# Substitutions in a minibinder against a Vibrio Dabb family protein

The target, a Dabb family protein from an unclassified Vibrio, or possibly one domain of it: MIRHLMLVEMKPEATTNEIEIAKQAFIDIPTKIAGIEAVEWGTNNSPEGKNKAYDLAIVMTFTDDSARNIYLTHREHDALKVHFKKIIQDIVVLDYTVY

The starting design, a helical minibinder of 94 residues: NRLSEEQRKAVEIILRYIEALLKAIGSDEGEMERNRLRSALFRRIEKIAESGEEDENVELYVRLFRALSDRNISDEELRALLEEARERLRAALR

Structure prediction before any mutation:
């Protein structure tokens, strides 16, 4: 399986409505693209204060490399990005294989 | 002192957080937004403090750092400090 981890700083100007629309687009994407095993969306609740500027984590789990490649080039991913880009100030992406 | 390119970018993002937080203060619907914005602004101030670069507004950043970490600060006190910070940081960009 492939984990696709996104650590996001949301824009100061991002409204609650914009954030909810982006969240729902991520939550719904497994119904639109095959090979997405899970989508997790969570705001930082770590008490350690080590999150730097990142206040949102999104974790997607793909069946394999092929499923991830299909997602990255899919029309529904392009549609999702329209909403996601409205709320992103900065992002760090890290992908890894789960054996 | 003139701000470096990196310092200007940092001040610009801080001003955007200050504006957003000022709008959220006093809003009944804004408590979650206020908490997100306070946390994010705190982290940005912390990053400037860690840079070690000289800045004539160091005293202001220390005051912001302390105020944003104070769970008991009133909205009135926080608003007053944010308004002062907005004015001083805007001047620093000119």
């Amino acid at each position: 399986m492939i984990r696709h981890l996104m650590l996001v700083e949301m824009k100061p100007e991002a409204t609650t409505n914009e954030i909810e629309i982006a969240k729902q687009a991520f939550i719904d994407i497994p119904t639109k693209i095959a090979g997405i095993e899970a989508v997790e969306w969570g705001t930082n609740n770590s008490p350690e204060g080590k999150n730097k500027a990142y206040d949102l984590a999104i974790v997607m789990t793909f069946t394999d490399d092929s499923a991830r490649n299909i997602y990255l080039t899919h029309r529904e991913h392009d549609a999702l990005k329209v909403h996601f880009k409205k709320i992103i100030q900065d992002i760090v992406v890290l992908d890894y294989t789960v054996y | 002192n003139r701000l470096s390119e990196e310092q200007r970018k940092a001040v610009e993002i801080i001003l955007r957080y200050i504006e957003a937080l000022l709008k959220a203060i006093g809003s009944d619907e804004g408590e979650m937004e206020r908490n997100r914005l306070r946390s994010a602004l705190f982290r940005r101030i912390e990053k400037i403090a860690e840079s070690g670069e000289e800045d004539e507004n160091v005293e202001l950043y220390v005051r912001l750092f302390r105020a944003l970490s104070d769970r008991n600060i009133s909205d009135e006190e926080l608003r007053a400090l944010l308004e002062e910070a907005r004015e001083r940081l805007r001047a620093a960009l000119r």

The binder's first two helices meet the target around its Glu9 to Ala14 stretch, the loop holding its Lys52, and its strand residue Gln89. All structures and binding effects here are computed, not measured, and may be mistaken.

Each round makes substitutions in the binder and compares the result with the parent sequence, the best design so far. The parent changes only where stated.

## Round 1: leucine in place of Arg16, arginine in place of Glu33, isoleucine in place of Arg36

Q: How do these substitutions across helices 1 and 2 fare?

A: The variant is predicted to bind much worse, and cannot be placed reliably. In the parent, Arg16 forms a salt bridge with target Glu13, Arg36 hydrogen-bonds to the backbone of target Lys11 and Ala14, and Glu33 only grazes the surface. Leucine and isoleucine side chains cannot make such bonds.

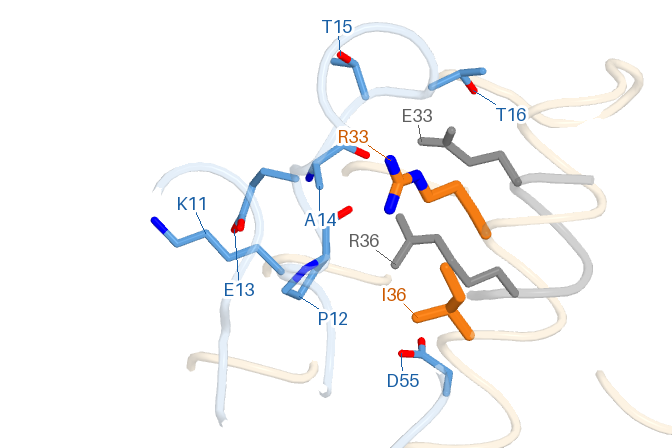
Ile36 and Arg33 overlaid on the parent's pose near target Lys11 to Thr16, with old side chains gray, new ones orange and target residues blue. In every panel, a dashed line is a polar contact in that particular model; some don't hold up in repeat predictions, and the text doesn't count them.

## Round 2: asparagine in place of Tyr17, glutamine in place of Arg36, proline in place of Arg43

Q: What follows from three smaller side chains?

A: Computed binding drops sharply, leaving no dependable pose. Tyr17's hydrogen bonds to target Glu9 and Met10 may be beyond asparagine's reach. Glutamine removes Arg36's charge, and proline may distort helix 2 where Arg43 meets target Asn51 and Lys52.

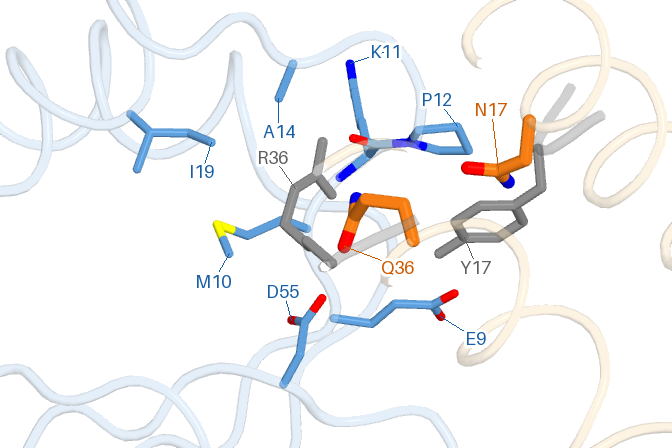
Gln36 and Asn17 overlaid on the parent's pose near target Glu9 to Pro12.

## Round 3: glutamate in place of Ser27, valine in place of Glu33, glycine in place of Asn72

Q: What about two loop substitutions and one in helix 2?

A: They are expected to hurt badly, and the binder's position becomes uncertain. Ser27 and Asn72 have no lasting target contact and Glu33 only skims target Ala14 to Thr16, so the contacts do not explain this.

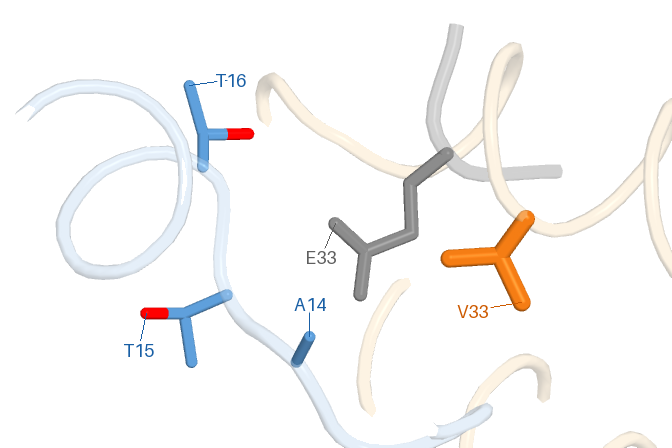
Val33 beside target Ala14, Thr15 and Thr16.

## Round 4: isoleucine in place of Leu89

Q: Does this helix 4 substitution matter?

A: Computed binding is essentially unchanged, and the parent keeps leucine. Neither of these similar hydrophobic residues engages the target.

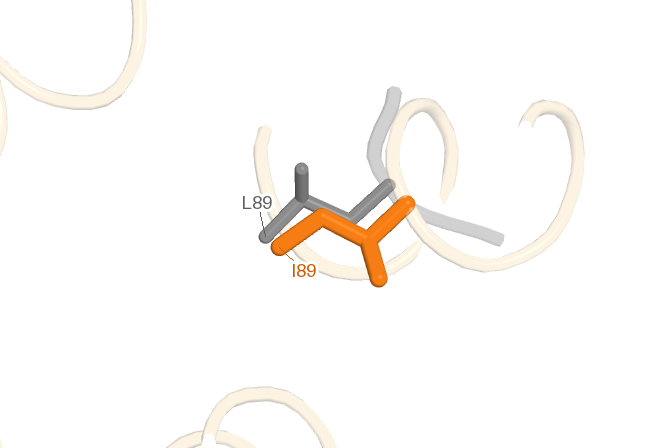
Isoleucine in place of Leu89, with no target residue close enough to draw.

## Round 5: leucine in place of Arg16

Q: What does this helix 1 substitution do alone?

A: It is predicted to bind far worse, with no trustworthy placement. Arg16 lies against target Pro12, pairs with target Glu13 and hydrogen-bonds to target Gln89. Leucine offers only hydrophobic contact, suggesting that arginine's charged tip matters.

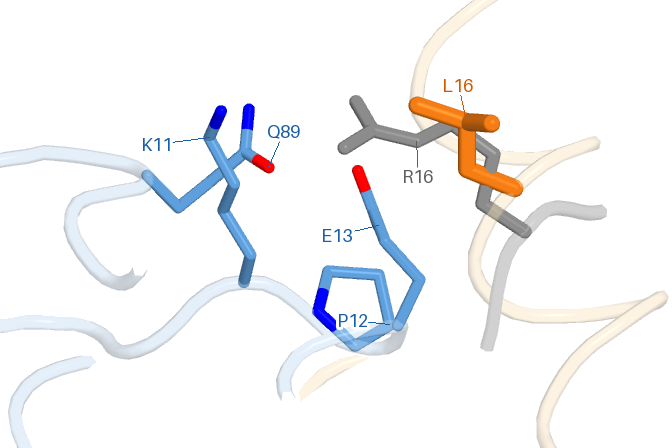
Leu16 near target Pro12, Glu13 and Gln89.

## Round 6: phenylalanine in place of Ile13, methionine in place of Leu37, tyrosine in place of Arg43

Q: How do two aromatic rings and a methionine fare?

A: Computed binding goes down steeply, and no pose is convincing. Ile13 and Leu37 both rest on target Pro12, so reshaping them might spoil that fit. Arg43's contacts with target Gly49, Asn51 and Lys52 are also at stake, and the effects cannot be separated.

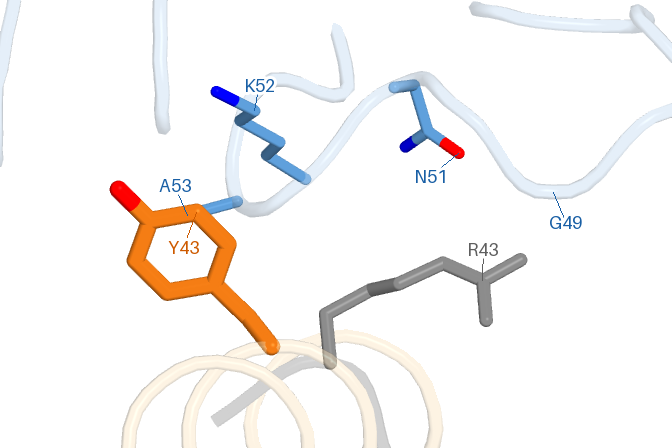
Tyr43 overlaid on the parent's pose near target Gly49 and Asn51 to Ala53.

## Round 7: glycine in place of Ala20, valine in place of Arg36, lysine in place of Leu37

Q: What happens when these three helical positions change together?

A: The set is expected to hurt greatly, leaving the pose unresolved. Ala20 and Leu37 cover target Pro12; glycine removes a methyl group, and lysine brings charge to a nonpolar contact. Valine cannot reproduce Arg36's hydrogen bonds. Any of these could contribute.

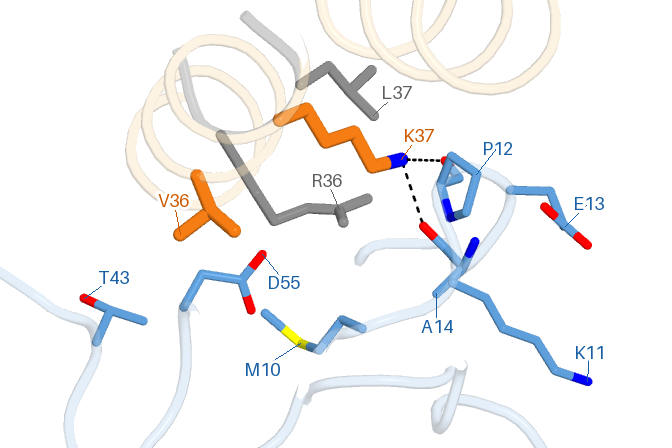
Val36 and Lys37 near target Met10 to Ala14.

## Round 8: phenylalanine in place of Arg36

Q: How does a ring fare here in helix 2?

A: Predicted binding is much worse, without a reliable pose. Arg36 touches target Met10 and Ile19, which might seem to suit phenylalanine. But it also donates hydrogen bonds to target backbone, which hydrophobic bulk apparently cannot replace.

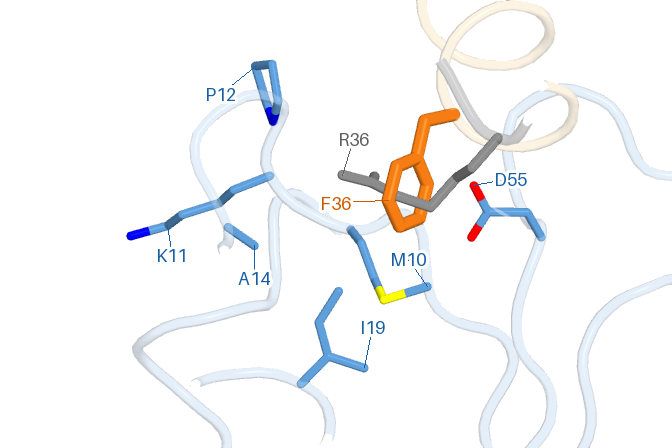
Phe36 near target Met10, Lys11, Ala14 and Ile19.

## Round 9: tyrosine in place of Arg43

Q: What does this helix 2 substitution do by itself?

A: The variant is predicted to bind better and becomes the parent sequence. Tyrosine gives up arginine's contacts with target Gly49 and Asn51 and lies against target Lys52 and Ala53. A neutral ring plausibly suits the lysine better than another positive charge does. Meanwhile, binder Arg36 gains a salt bridge with target Asp55 and loses its hydrogen bond to target Ala14. Round 6's loss therefore probably involved its other substitutions.

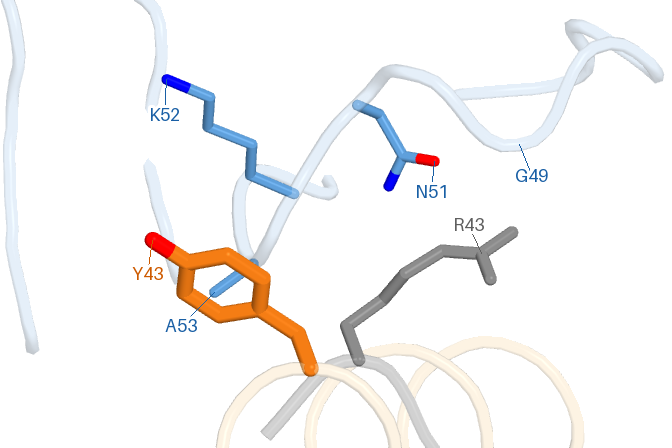
Tyr43 beside target Lys52 and Ala53.

## Round 10: glutamine in place of Arg36

Q: What does a neutral, polar side chain do here?

A: Computed binding goes down. Glutamine only brushes target Thr43 and Asp55, losing the salt bridge, the contact with target Met10 and the bond to target Lys11's backbone. Binder Ala40 gains contact with target Ala53, while Arg16 loses packing against target Glu13. Polarity without arginine's length and charge seems insufficient.

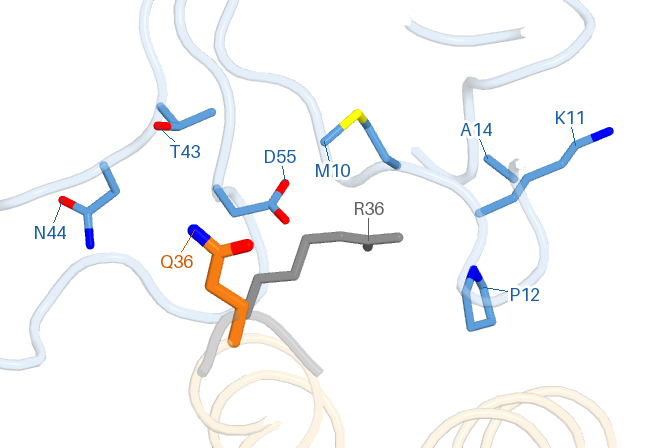
Gln36 near target Met10, Lys11, Thr43 and Asp55.

## Round 11: leucine in place of Ile13, histidine in place of Arg44, glutamate in place of Ala91

Q: What comes of substitutions in helices 1, 2 and 4?

A: Computed binding goes up sharply, and all three enter the parent sequence. Leu13 sits against target Pro12 and Gln89, where isoleucine in the outgoing parent only grazes Gln89. His44 trades a salt bridge with target Glu9 for a hydrogen bond and adds contact with target Ala53. Glu91 stays off the interface. Closer packing may explain the gain, but no substitution can be credited alone.

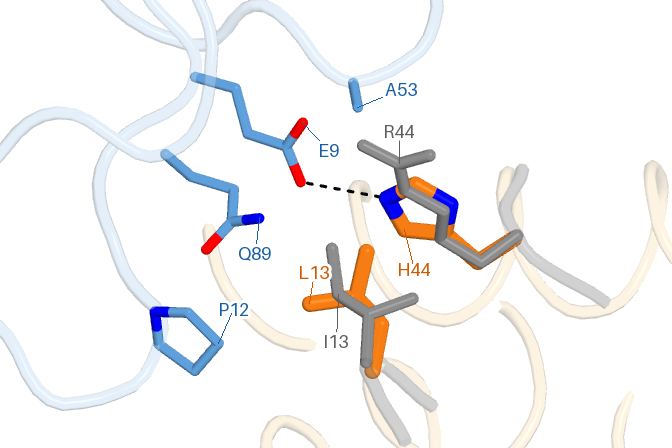
His44 and Leu13 with target Glu9, Pro12, Ala53 and Gln89.

## Round 12: glutamate in place of Ala20

Q: What does an acidic residue do here in helix 1?

A: It is expected to hurt severely. Ala20 rests on target Pro12, whereas Glu20 finds no lasting contact and the binder docks differently. The spot probably has little room for a larger, charged group.

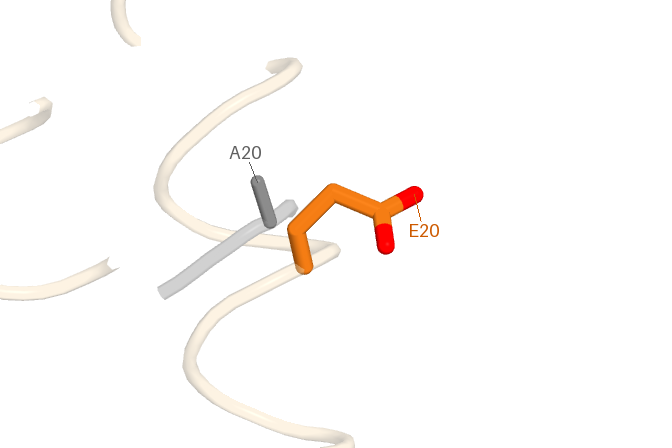
Glu20, with the parent overlaid on the new pose and no target residue close enough to draw.

## Round 13: glutamate in place of Lys23, isoleucine in place of Glu33, arginine in place of Ser39

Q: How does this redistribution of charges fare?

A: The variant is predicted to bind much worse, with its placement in doubt. Lys23 has no stable target contact, Glu33 skims target Ala14 and Thr16, and Ser39 skims target Asn51. Such light contacts leave the loss unexplained.

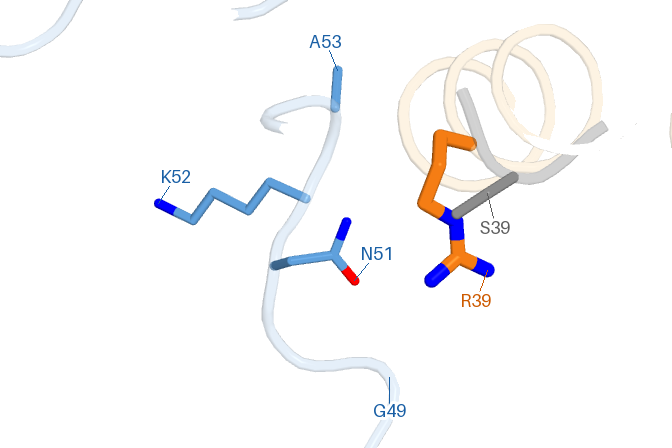
Arg39 overlaid on the parent's pose near target Gly49 and Asn51 to Ala53.

## Round 14: methionine in place of Arg16, serine in place of Tyr43, tyrosine in place of His44

Q: What is the combined effect across both helices?

A: Computed binding falls a long way, and the pose changes. Met16 and Tyr44 keep none of the bonds to target Glu13, Gln89 and Glu9. Ser43 hydrogen-bonds to target Thr43 instead of covering target Lys52 and Ala53. Losing Arg16 may suffice, as in round 5.

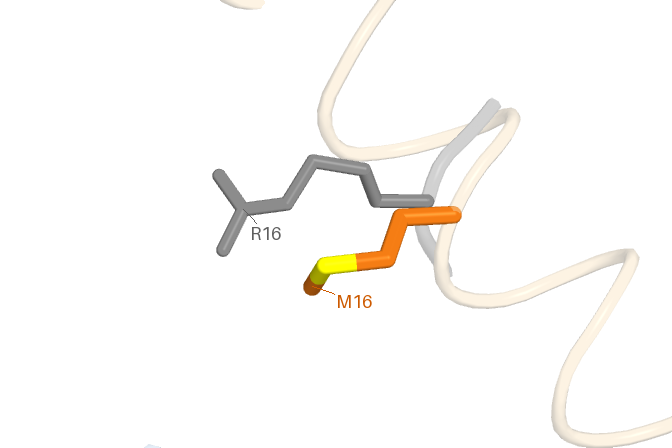
Met16, with the parent overlaid on the new pose and no target residue close enough to draw.

## Round 15: alanine in place of Leu13

Q: What does shortening this helix 1 side chain do?

A: Predicted binding is far worse, and no clear pose emerges. Alanine is probably too short to fill the space leucine occupies against target Pro12 and Gln89.

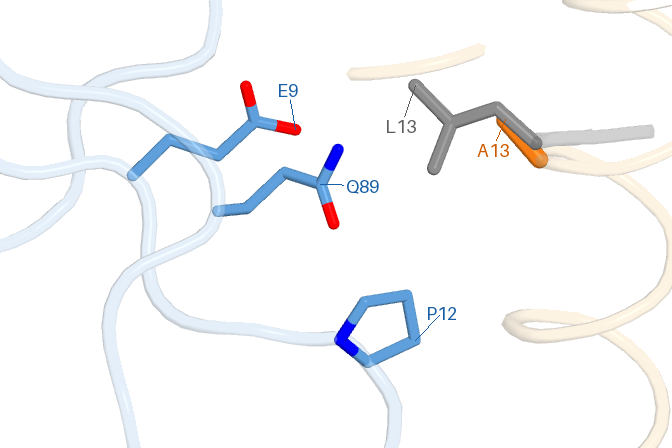
Ala13 overlaid on the parent's pose near target Glu9, Pro12 and Gln89.

## Round 16: glutamine in place of Leu13, histidine in place of Tyr17, isoleucine in place of Arg36

Q: How do two polar residues and a hydrophobic one fare?

A: They are expected to hurt considerably. The binder shifts, with Gln13 and His17 losing their predecessors' hold on target Pro12, Gln89 and Glu9. Ile36 lands on target Pro47 and Gly49, leaving arginine's polar partners behind. Several anchors seem to go at once.

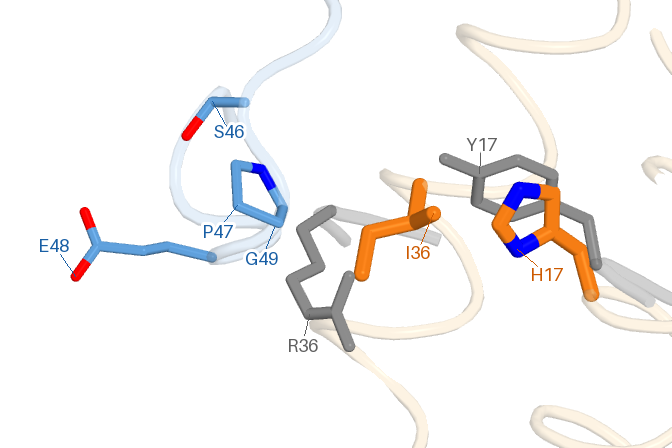
Ile36 and His17, with the parent overlaid on the new pose, and target Ser46 to Gly49.

## Round 17: serine in place of Arg16, leucine in place of Met32, tyrosine in place of Arg36

Q: What follows from these three neutral replacements?

A: Computed binding goes down heavily, with no credible pose. Met32 only brushes target Thr43, so the likelier cause is losing both arginines and their salt bridges to target Glu13 and Asp55.

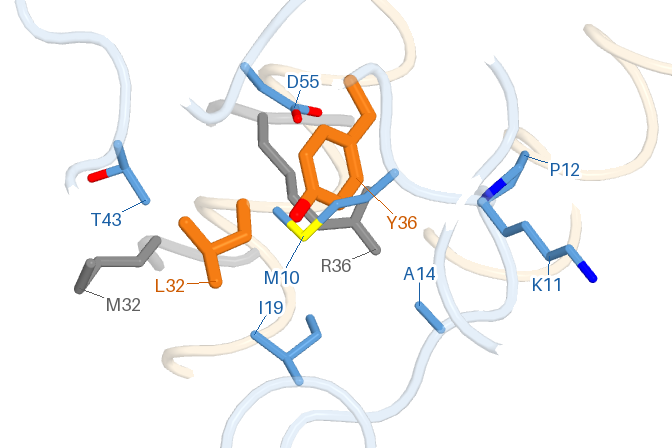
Tyr36 and Leu32 overlaid on the parent's pose near target Met10, Thr43 and Asp55.

## Round 18: glutamine in place of Glu33, asparagine in place of Ala40, glutamine in place of Lys47

Q: What do three amides along helix 2 do?

A: The variant is predicted to bind better, and all three are kept. Glu33 and Ala40 only graze the target. Gln33, whose amide can donate a hydrogen bond, reaches target Ala14's backbone. Asn40 nestles against target Ala53, bonding to its backbone and to target Asp55. Position 47 has no lasting contact either way. The new bonds plausibly help, though their shares are unknown.

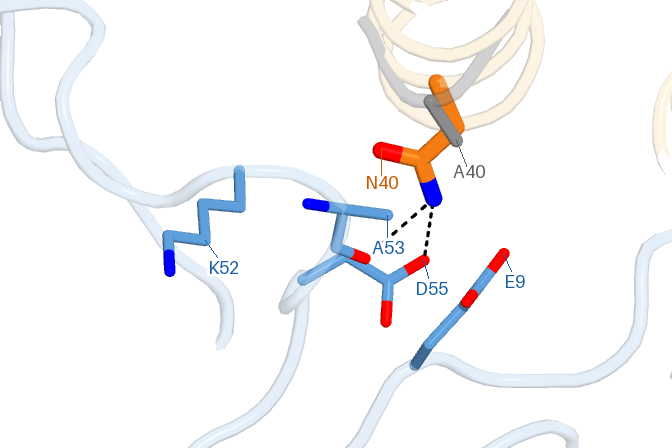
Asn40 near target Glu9, Lys52, Ala53 and Asp55.

## The final design

The best design carries the substitutions from rounds 9, 11 and 18. It is predicted to bind far better than the start, with a confidently modelled interface.

Its sequence: NRLSEEQRKAVELILRYIEALLKAIGSDEGEMQRNRLRSNLFYHIEQIAESGEEDENVELYVRLFRALSDRNISDEELRALLEEARERLREALR

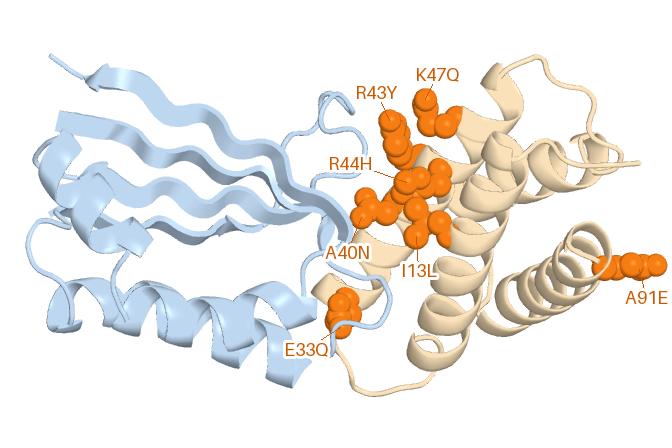
The final complex, target pale blue and binder pale orange, with side chains that differ from the start as orange spheres.

## What this target wants from a binder

The predictions favor two arginines: binder Arg16 for target Glu13 and Gln89, and binder Arg36 for target Asp55 and the backbone of target Lys11 and Ala14. Every variant replacing either is predicted to bind worse.

Around target Pro12, they favor close nonpolar contact from binder Tyr17, a small Ala20 and Leu37, with Tyr17 also bonding to target Glu9. Position 13 appears to need a leucine-sized side chain, although it is not among the final model's main contacts.

Along helix 2, they favor tyrosine at 43 against target Lys52 and Ala53. Hydrogen bonds from binder Gln33, Asn40 and His44 also look useful, though each is tested only alongside other substitutions.

The predictions argue against neutral replacements for either arginine, glutamate at 20 and alanine at 13, and they show that changes at the interface's margins can also be costly.